Binder design against an Lrp/AsnC ligand binding domain

The target is an Lrp/AsnC ligand binding domain-containing protein from Alphaproteobacteria.

Target sequence: MFVSTSQDGPHRTLTLMETGTLLGFTVRVREDYDVNAVRAVMMVEVVGKSTTQVIRKLRGLTEISALHTTNGNWDLVADIRAASLADFDRVLREVRMIDGVANSETSLLLSSV

Starting binder sequence: SKKRRRRRAAMRKAFREFVKALKEAEEEALRAFEESGGEGSREELREYLERMWDRFMEAFRARMEEIDAEAEAEEED

All structures here are modeled, and every effect on binding is a prediction rather than a measurement.

1. Do the binder edits R to K at position 8 and E to S at position 34, both in helix 1, loosen its hold on the target? Prediction: Yes, the hold is weaker than in the reference (the best design so far, here the starting one). R8 forms salt bridges with target E45 and D75 and a hydrogen bond to the V46 backbone, while binder E34 has no steady contact. The new design cannot be placed reliably. Lysine may lack the geometry for arginine's network, though neither edit is isolated. Both are dropped.

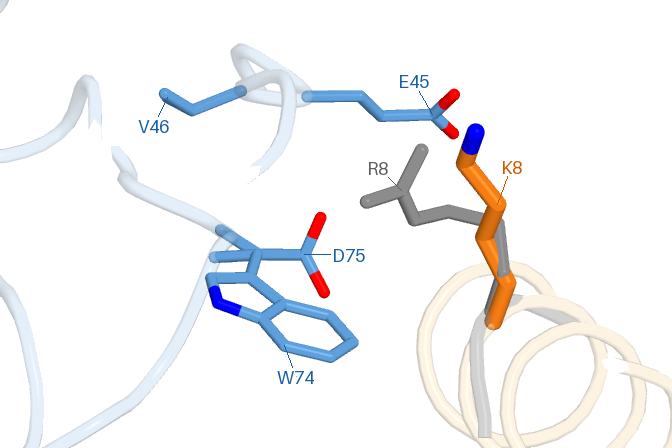
R to K at position 8, overlaid on the reference pose near target E45, V46 and D75, with the old side chain gray, the new one orange and target residues blue. These views use one predicted model apiece and draw its polar contacts as dashes; the text follows the consensus of the predictions, so the two can differ.

2. Do R to E at position 4 and R to M at position 12, in helix 1, improve the fit? Prediction: No, binding worsens. R4 lies against target W74 and hydrogen-bonds to the V46 backbone, and R12 touches target M43 and pairs with E45. No dependable pose emerges after the edits. Losing positive charge near an acidic patch is a plausible cause, but the blame cannot be divided. Neither is kept.

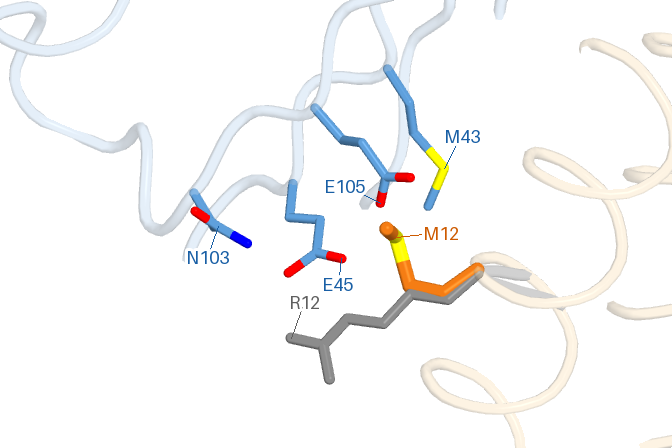
R to M at position 12, overlaid on the reference pose near target M43, E45 and E105.

3. True or false: with V to W at position 19, the binder no longer binds as well as the reference. Prediction: True, it binds far less well. V19, in helix 1, rests against target strand residue S107. With tryptophan the binder's placement is uncertain, perhaps because the large ring cannot fit where valine sits. V19 stays.

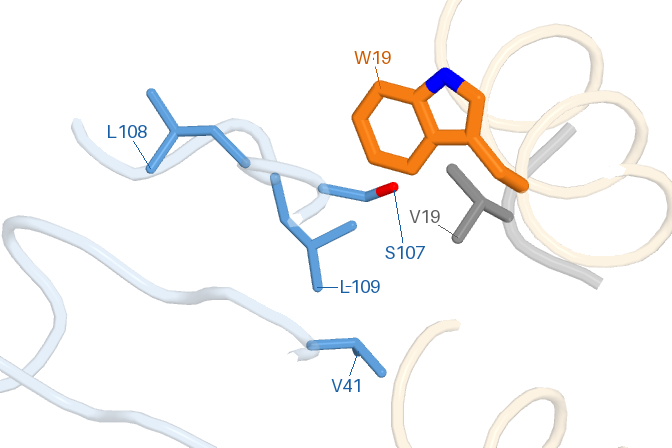
V to W at position 19, with target V41, S107 and L109.

4. What is the expected outcome of R to M at position 7 with E to D at position 26, both in helix 1? Prediction: Probably greatly diminished binding. R7 only grazes target W74, whereas E26 contacts target L109 and L110 and hydrogen-bonds to the L110 backbone. The edited binder has no reliable pose. Aspartate may keep a charge beside the leucines while falling short of that bond, although position 7 could contribute too. Both edits are discarded.

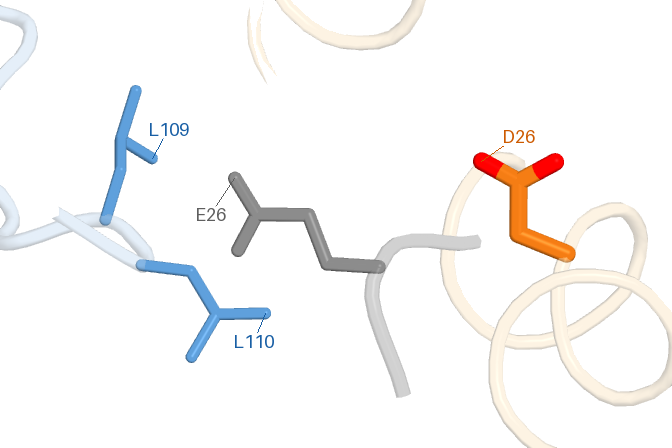
E to D at position 26, overlaid on the reference pose near target L109 and L110.

5. Explain what L to F at position 49 and E to R at position 50, in helix 2, do to binding. Prediction: They severely impair it. L49 brushes target L110 and V113, and E50 forms a salt bridge with target R81. The new complex cannot be modeled with confidence. Arginine facing R81 would turn attraction into repulsion, but the added bulk at 49 may also matter. The reference stands.

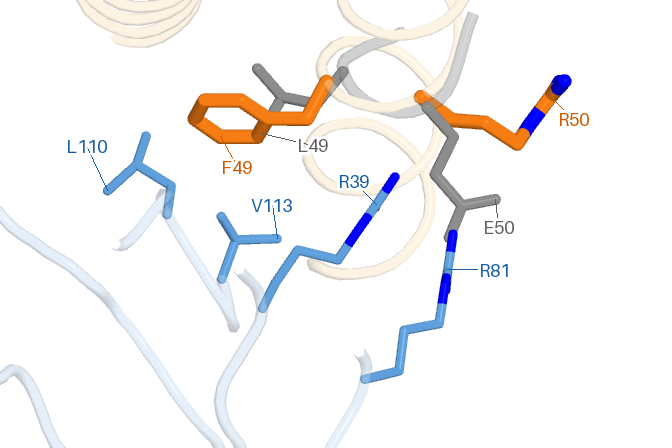
L to F at position 49 and E to R at position 50, overlaid on the reference pose near target R39, R81, L110 and V113.

6. Does E to M at position 65, in helix 2, weaken the binder's hold? Prediction: No, the hold is about the same. E65 lies against T70 in a target loop, and methionine only skims it as the pose shifts. Neither the charge nor this close contact seems essential. The edit is not adopted.

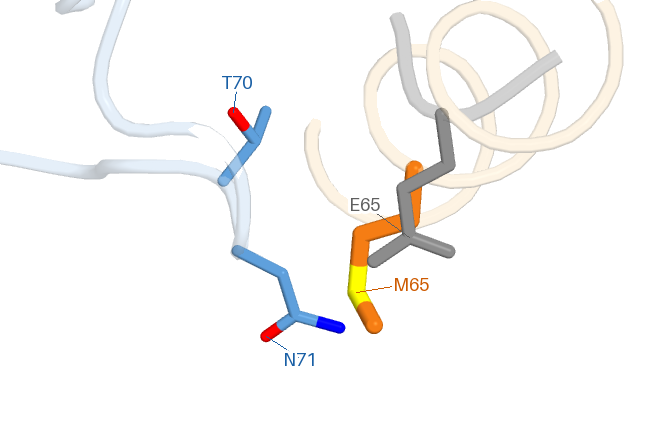
E to M at position 65, with target T70 and N71.

7. Does R to W at position 42, in helix 2, improve complementarity? Prediction: No, binding is essentially unchanged. R42 touches V113, the target's last residue. In a shifted pose, tryptophan meets target V29 and Y33 instead, apparently trading one peripheral contact for others of similar worth. R42 is retained.

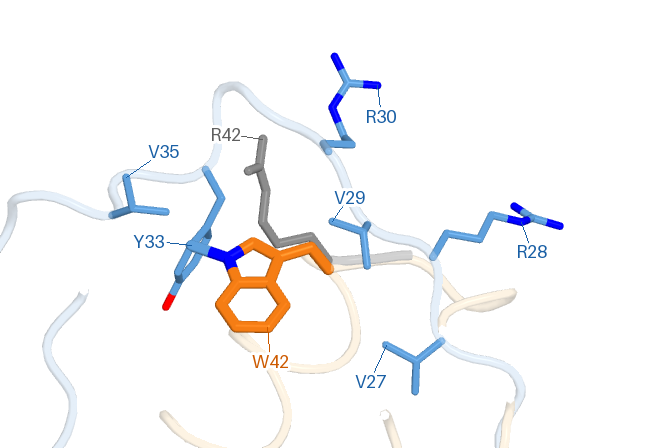
R to W at position 42, with the old binder overlaid on the new pose near target V29 and Y33.

8. True or false: E to I at position 26 leaves the binder less able to bind than the reference. Prediction: False; it binds far better. Isoleucine keeps contact with target L110 but gives up L109 and the backbone hydrogen bond. As the pose shifts, binder M11 gains target M43 and binder L30 leaves L110. A compact, branched hydrocarbon probably suits this leucine-rich stretch better than a charged group does. This design becomes the reference.

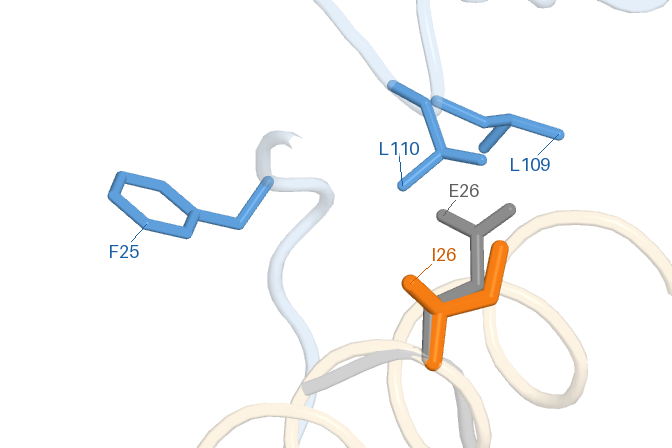
E to I at position 26, with the old binder overlaid on the new pose near target F25, L109 and L110.

9. What should be expected from F to G at position 56, in helix 2? Prediction: Probably diminished binding. Neither residue has a steady target contact, yet binder I26 loses target L110. The effect looks indirect: glycine favors helices poorly, and removing the ring may weaken the binder's own core. F56 stays.

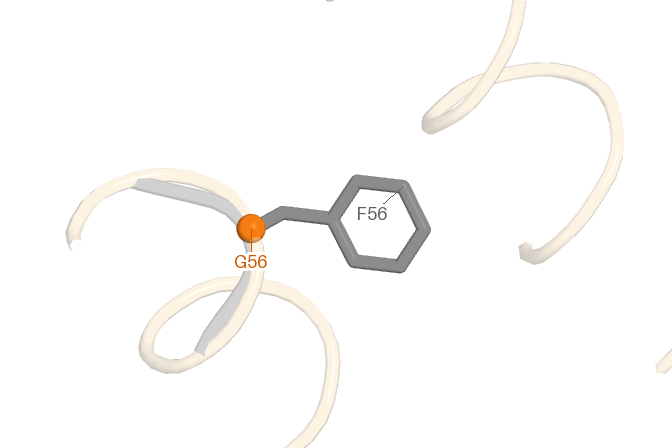
F to G at position 56, with the old binder overlaid on the new pose and no target residue close enough to draw.

10. Explain how R to H at position 8 affects binding. Prediction: It impairs binding greatly. Histidine still touches target E45, but the salt bridge to D75 becomes a hydrogen bond and the bond to the V46 backbone disappears. The pose shifts, with binder M57 gaining target H68 and binder F18 losing target V41. Together with design 1, this suggests that the site needs arginine's reach and its charged group with several hydrogen-bond donors. The edit is rejected.

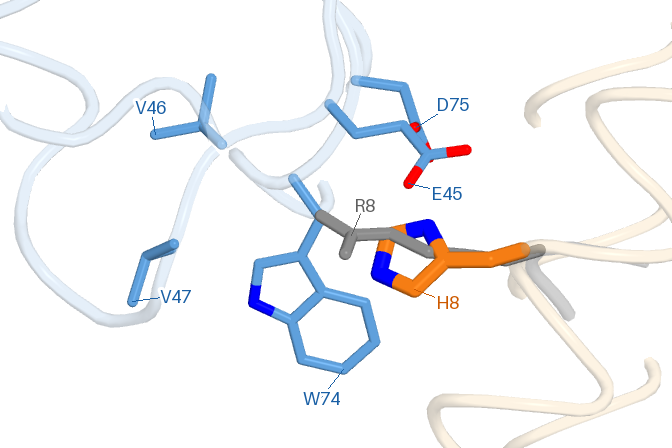
R to H at position 8, with target E45, V46 and D75.

11. Does I to K at position 26 reduce the binder's grip? Prediction: Yes, by a large margin. Lysine trades the contact with target L110 for a hydrogen bond to the L109 backbone. In the shifted pose, binder M64, E65 and D68 all lose target T70, while binder M11, R42 and R61 gain target T70, V113 and H68, respectively. Charge of either sign seems ill suited to position 26, so I26 remains.

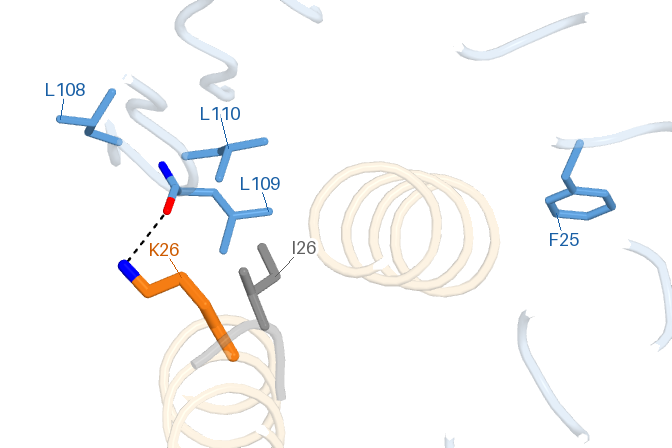
I to K at position 26, with target L109 and L110.

12. Does I to M at position 26 give a better fit? Prediction: No, binding worsens sharply. The pose shifts, and methionine touches both target L109 and L110, where isoleucine touches only L110. These contacts do not explain the loss. Isoleucine's branched, less flexible shape may matter as well as its hydrophobicity, and it is kept.

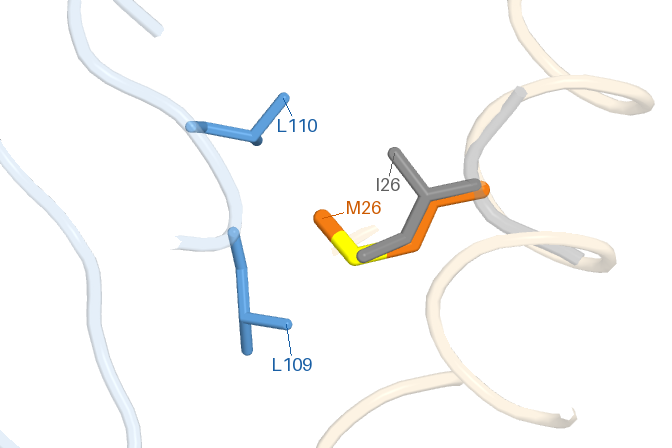
I to M at position 26, with the old binder overlaid on the new pose near target L109 and L110.

13. True or false: with L to F at position 49 alone, the binder falls short of the reference. Prediction: True, it binds less well. L49 has no steady target contact in this reference, and phenylalanine just reaches target V29. The pose shifts and binder M11 loses target M43, so the larger ring may disturb how the helices sit. The edit is dropped.

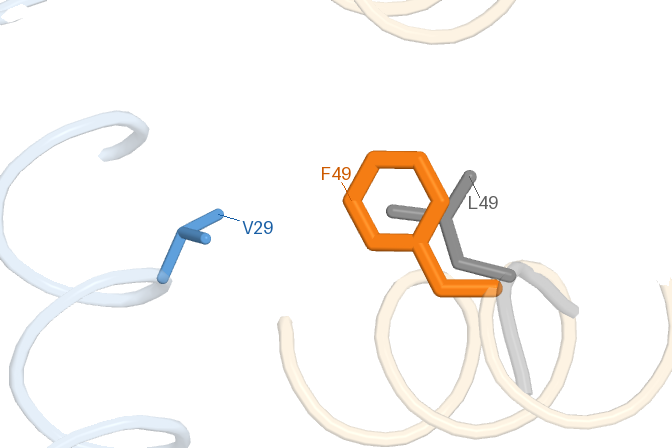
L to F at position 49, with the old binder overlaid on the new pose near target V29.

14. What is the likely outcome of F to N at position 15, in helix 1? Prediction: Probably much weaker binding. F15 covers V41, M42, M43 and E105 on the target's strands. With asparagine, no trustworthy pose is found. A small polar amide presumably cannot replace a ring on this largely hydrophobic surface. F15 stays.

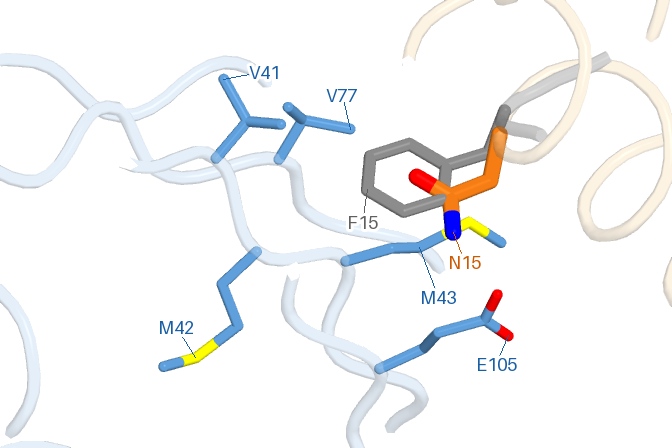
F to N at position 15, overlaid on the reference pose near target V41, M42, M43 and E105.

15. Explain the effect of W to Q at position 53, in helix 2. Prediction: It badly impairs binding. W53 lies against target R39, A40, V41, D79 and L109, and hydrogen-bonds to D79. The glutamine design cannot be positioned reliably. Glutamine can donate a hydrogen bond, so the missing broad ring is the likelier problem. W53 is retained.

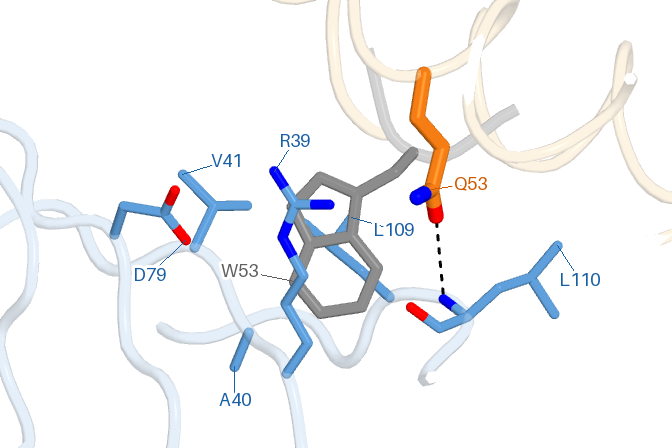
W to Q at position 53, with target R39, A40, V41, D79 and L109.

16. Do E to N at position 24 and L to Y at position 30, in helix 1, loosen the hold? Prediction: No, the hold becomes firmer. Position 24 has no steady target contact before or after. L30 touches target T26, whereas Y30, in a shifted pose, rests on target L110. An aromatic ring against this leucine is a plausible source of the gain, but neither edit is tested alone. Both are carried into the new reference.

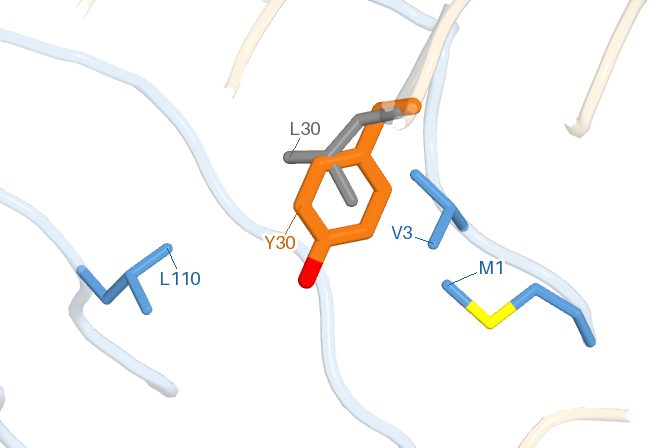
L to Y at position 30, with the old binder overlaid on the new pose near target M1, V3 and L110.

17. Do I to N at position 26 and F to M at position 60, the latter in helix 2, improve the fit? Prediction: No, binding becomes far worse. In this reference I26 only brushes target L109 and L110, and asparagine grazes S111 instead. M60 keeps the contact that F60 makes with target V77. The pose shifts, bringing binder F15 to V77 and binder K23 to L109. Losing isoleucine fits the earlier pattern, though the edit at 60 may share responsibility. Neither is kept.

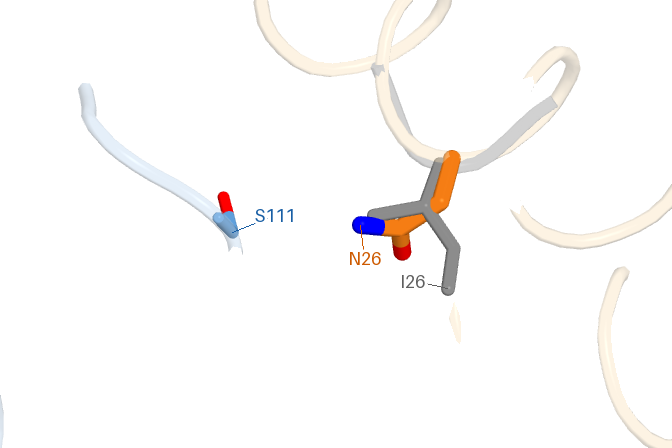
I to N at position 26, with the old binder overlaid on the new pose near target S111.

18. True or false: with W to F at position 53, the binder no longer matches the reference. Prediction: True, it binds far less well. W53 contacts target R39, V41, D79, L109 and L110 and hydrogen-bonds to D79, while phenylalanine keeps only R39. The pose shifts and binder K23 gains target S107 and L109, without making up the loss. With design 15, this suggests that the site needs tryptophan's full ring system, probably including its NH. The edit is rejected.

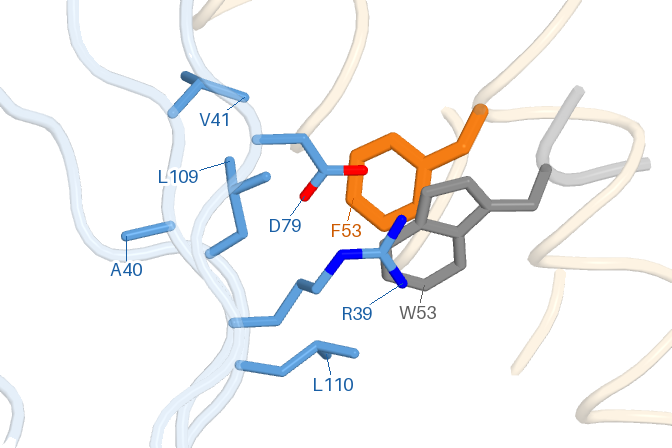
W to F at position 53, with target R39, V41, D79, L109 and L110.

The best design overall is design 16, which carries E to N at position 24, E to I at position 26 and L to Y at position 30. It is predicted to bind far better than the starting binder, and its interface is modeled with confidence.

Final binder sequence: SKKRRRRRAAMRKAFREFVKALKNAIEEAYRAFEESGGEGSREELREYLERMWDRFMEAFRARMEEIDAEAEAEEED

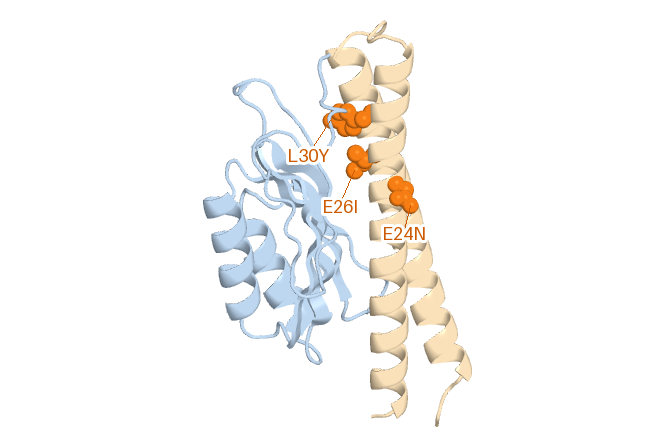
The whole final complex, with the target pale blue, the binder pale orange and the side chains that differ from the start as orange spheres.

Against this target, the predictions favor two large aromatic anchors on the strands: binder F15 over target V41, M42 and M43, and binder W53 among target R39, V41, L109 and L110, with a hydrogen bond to D79. They favor complementary charges around these anchors. Binder R8 and R12 pair with target E45, binder R16 with target E105, and binder E50 with target R39 and R81, though only R8 is tested by a lone edit.

Near target L109 and L110, the predictions favor isoleucine at binder position 26, even though its final contact is light, and tyrosine at 30, which is tested only alongside N24. Binder F60 and M64 cover target V77 and binder D68 hydrogen-bonds to target T70 and N73, while binder positions 42 and 65 tolerate the edits tried. The predictions argue against shrinking either anchor, replacing R8, placing charged or flexible side chains at 26, adding bulk at 19 or 49, and putting glycine at 56.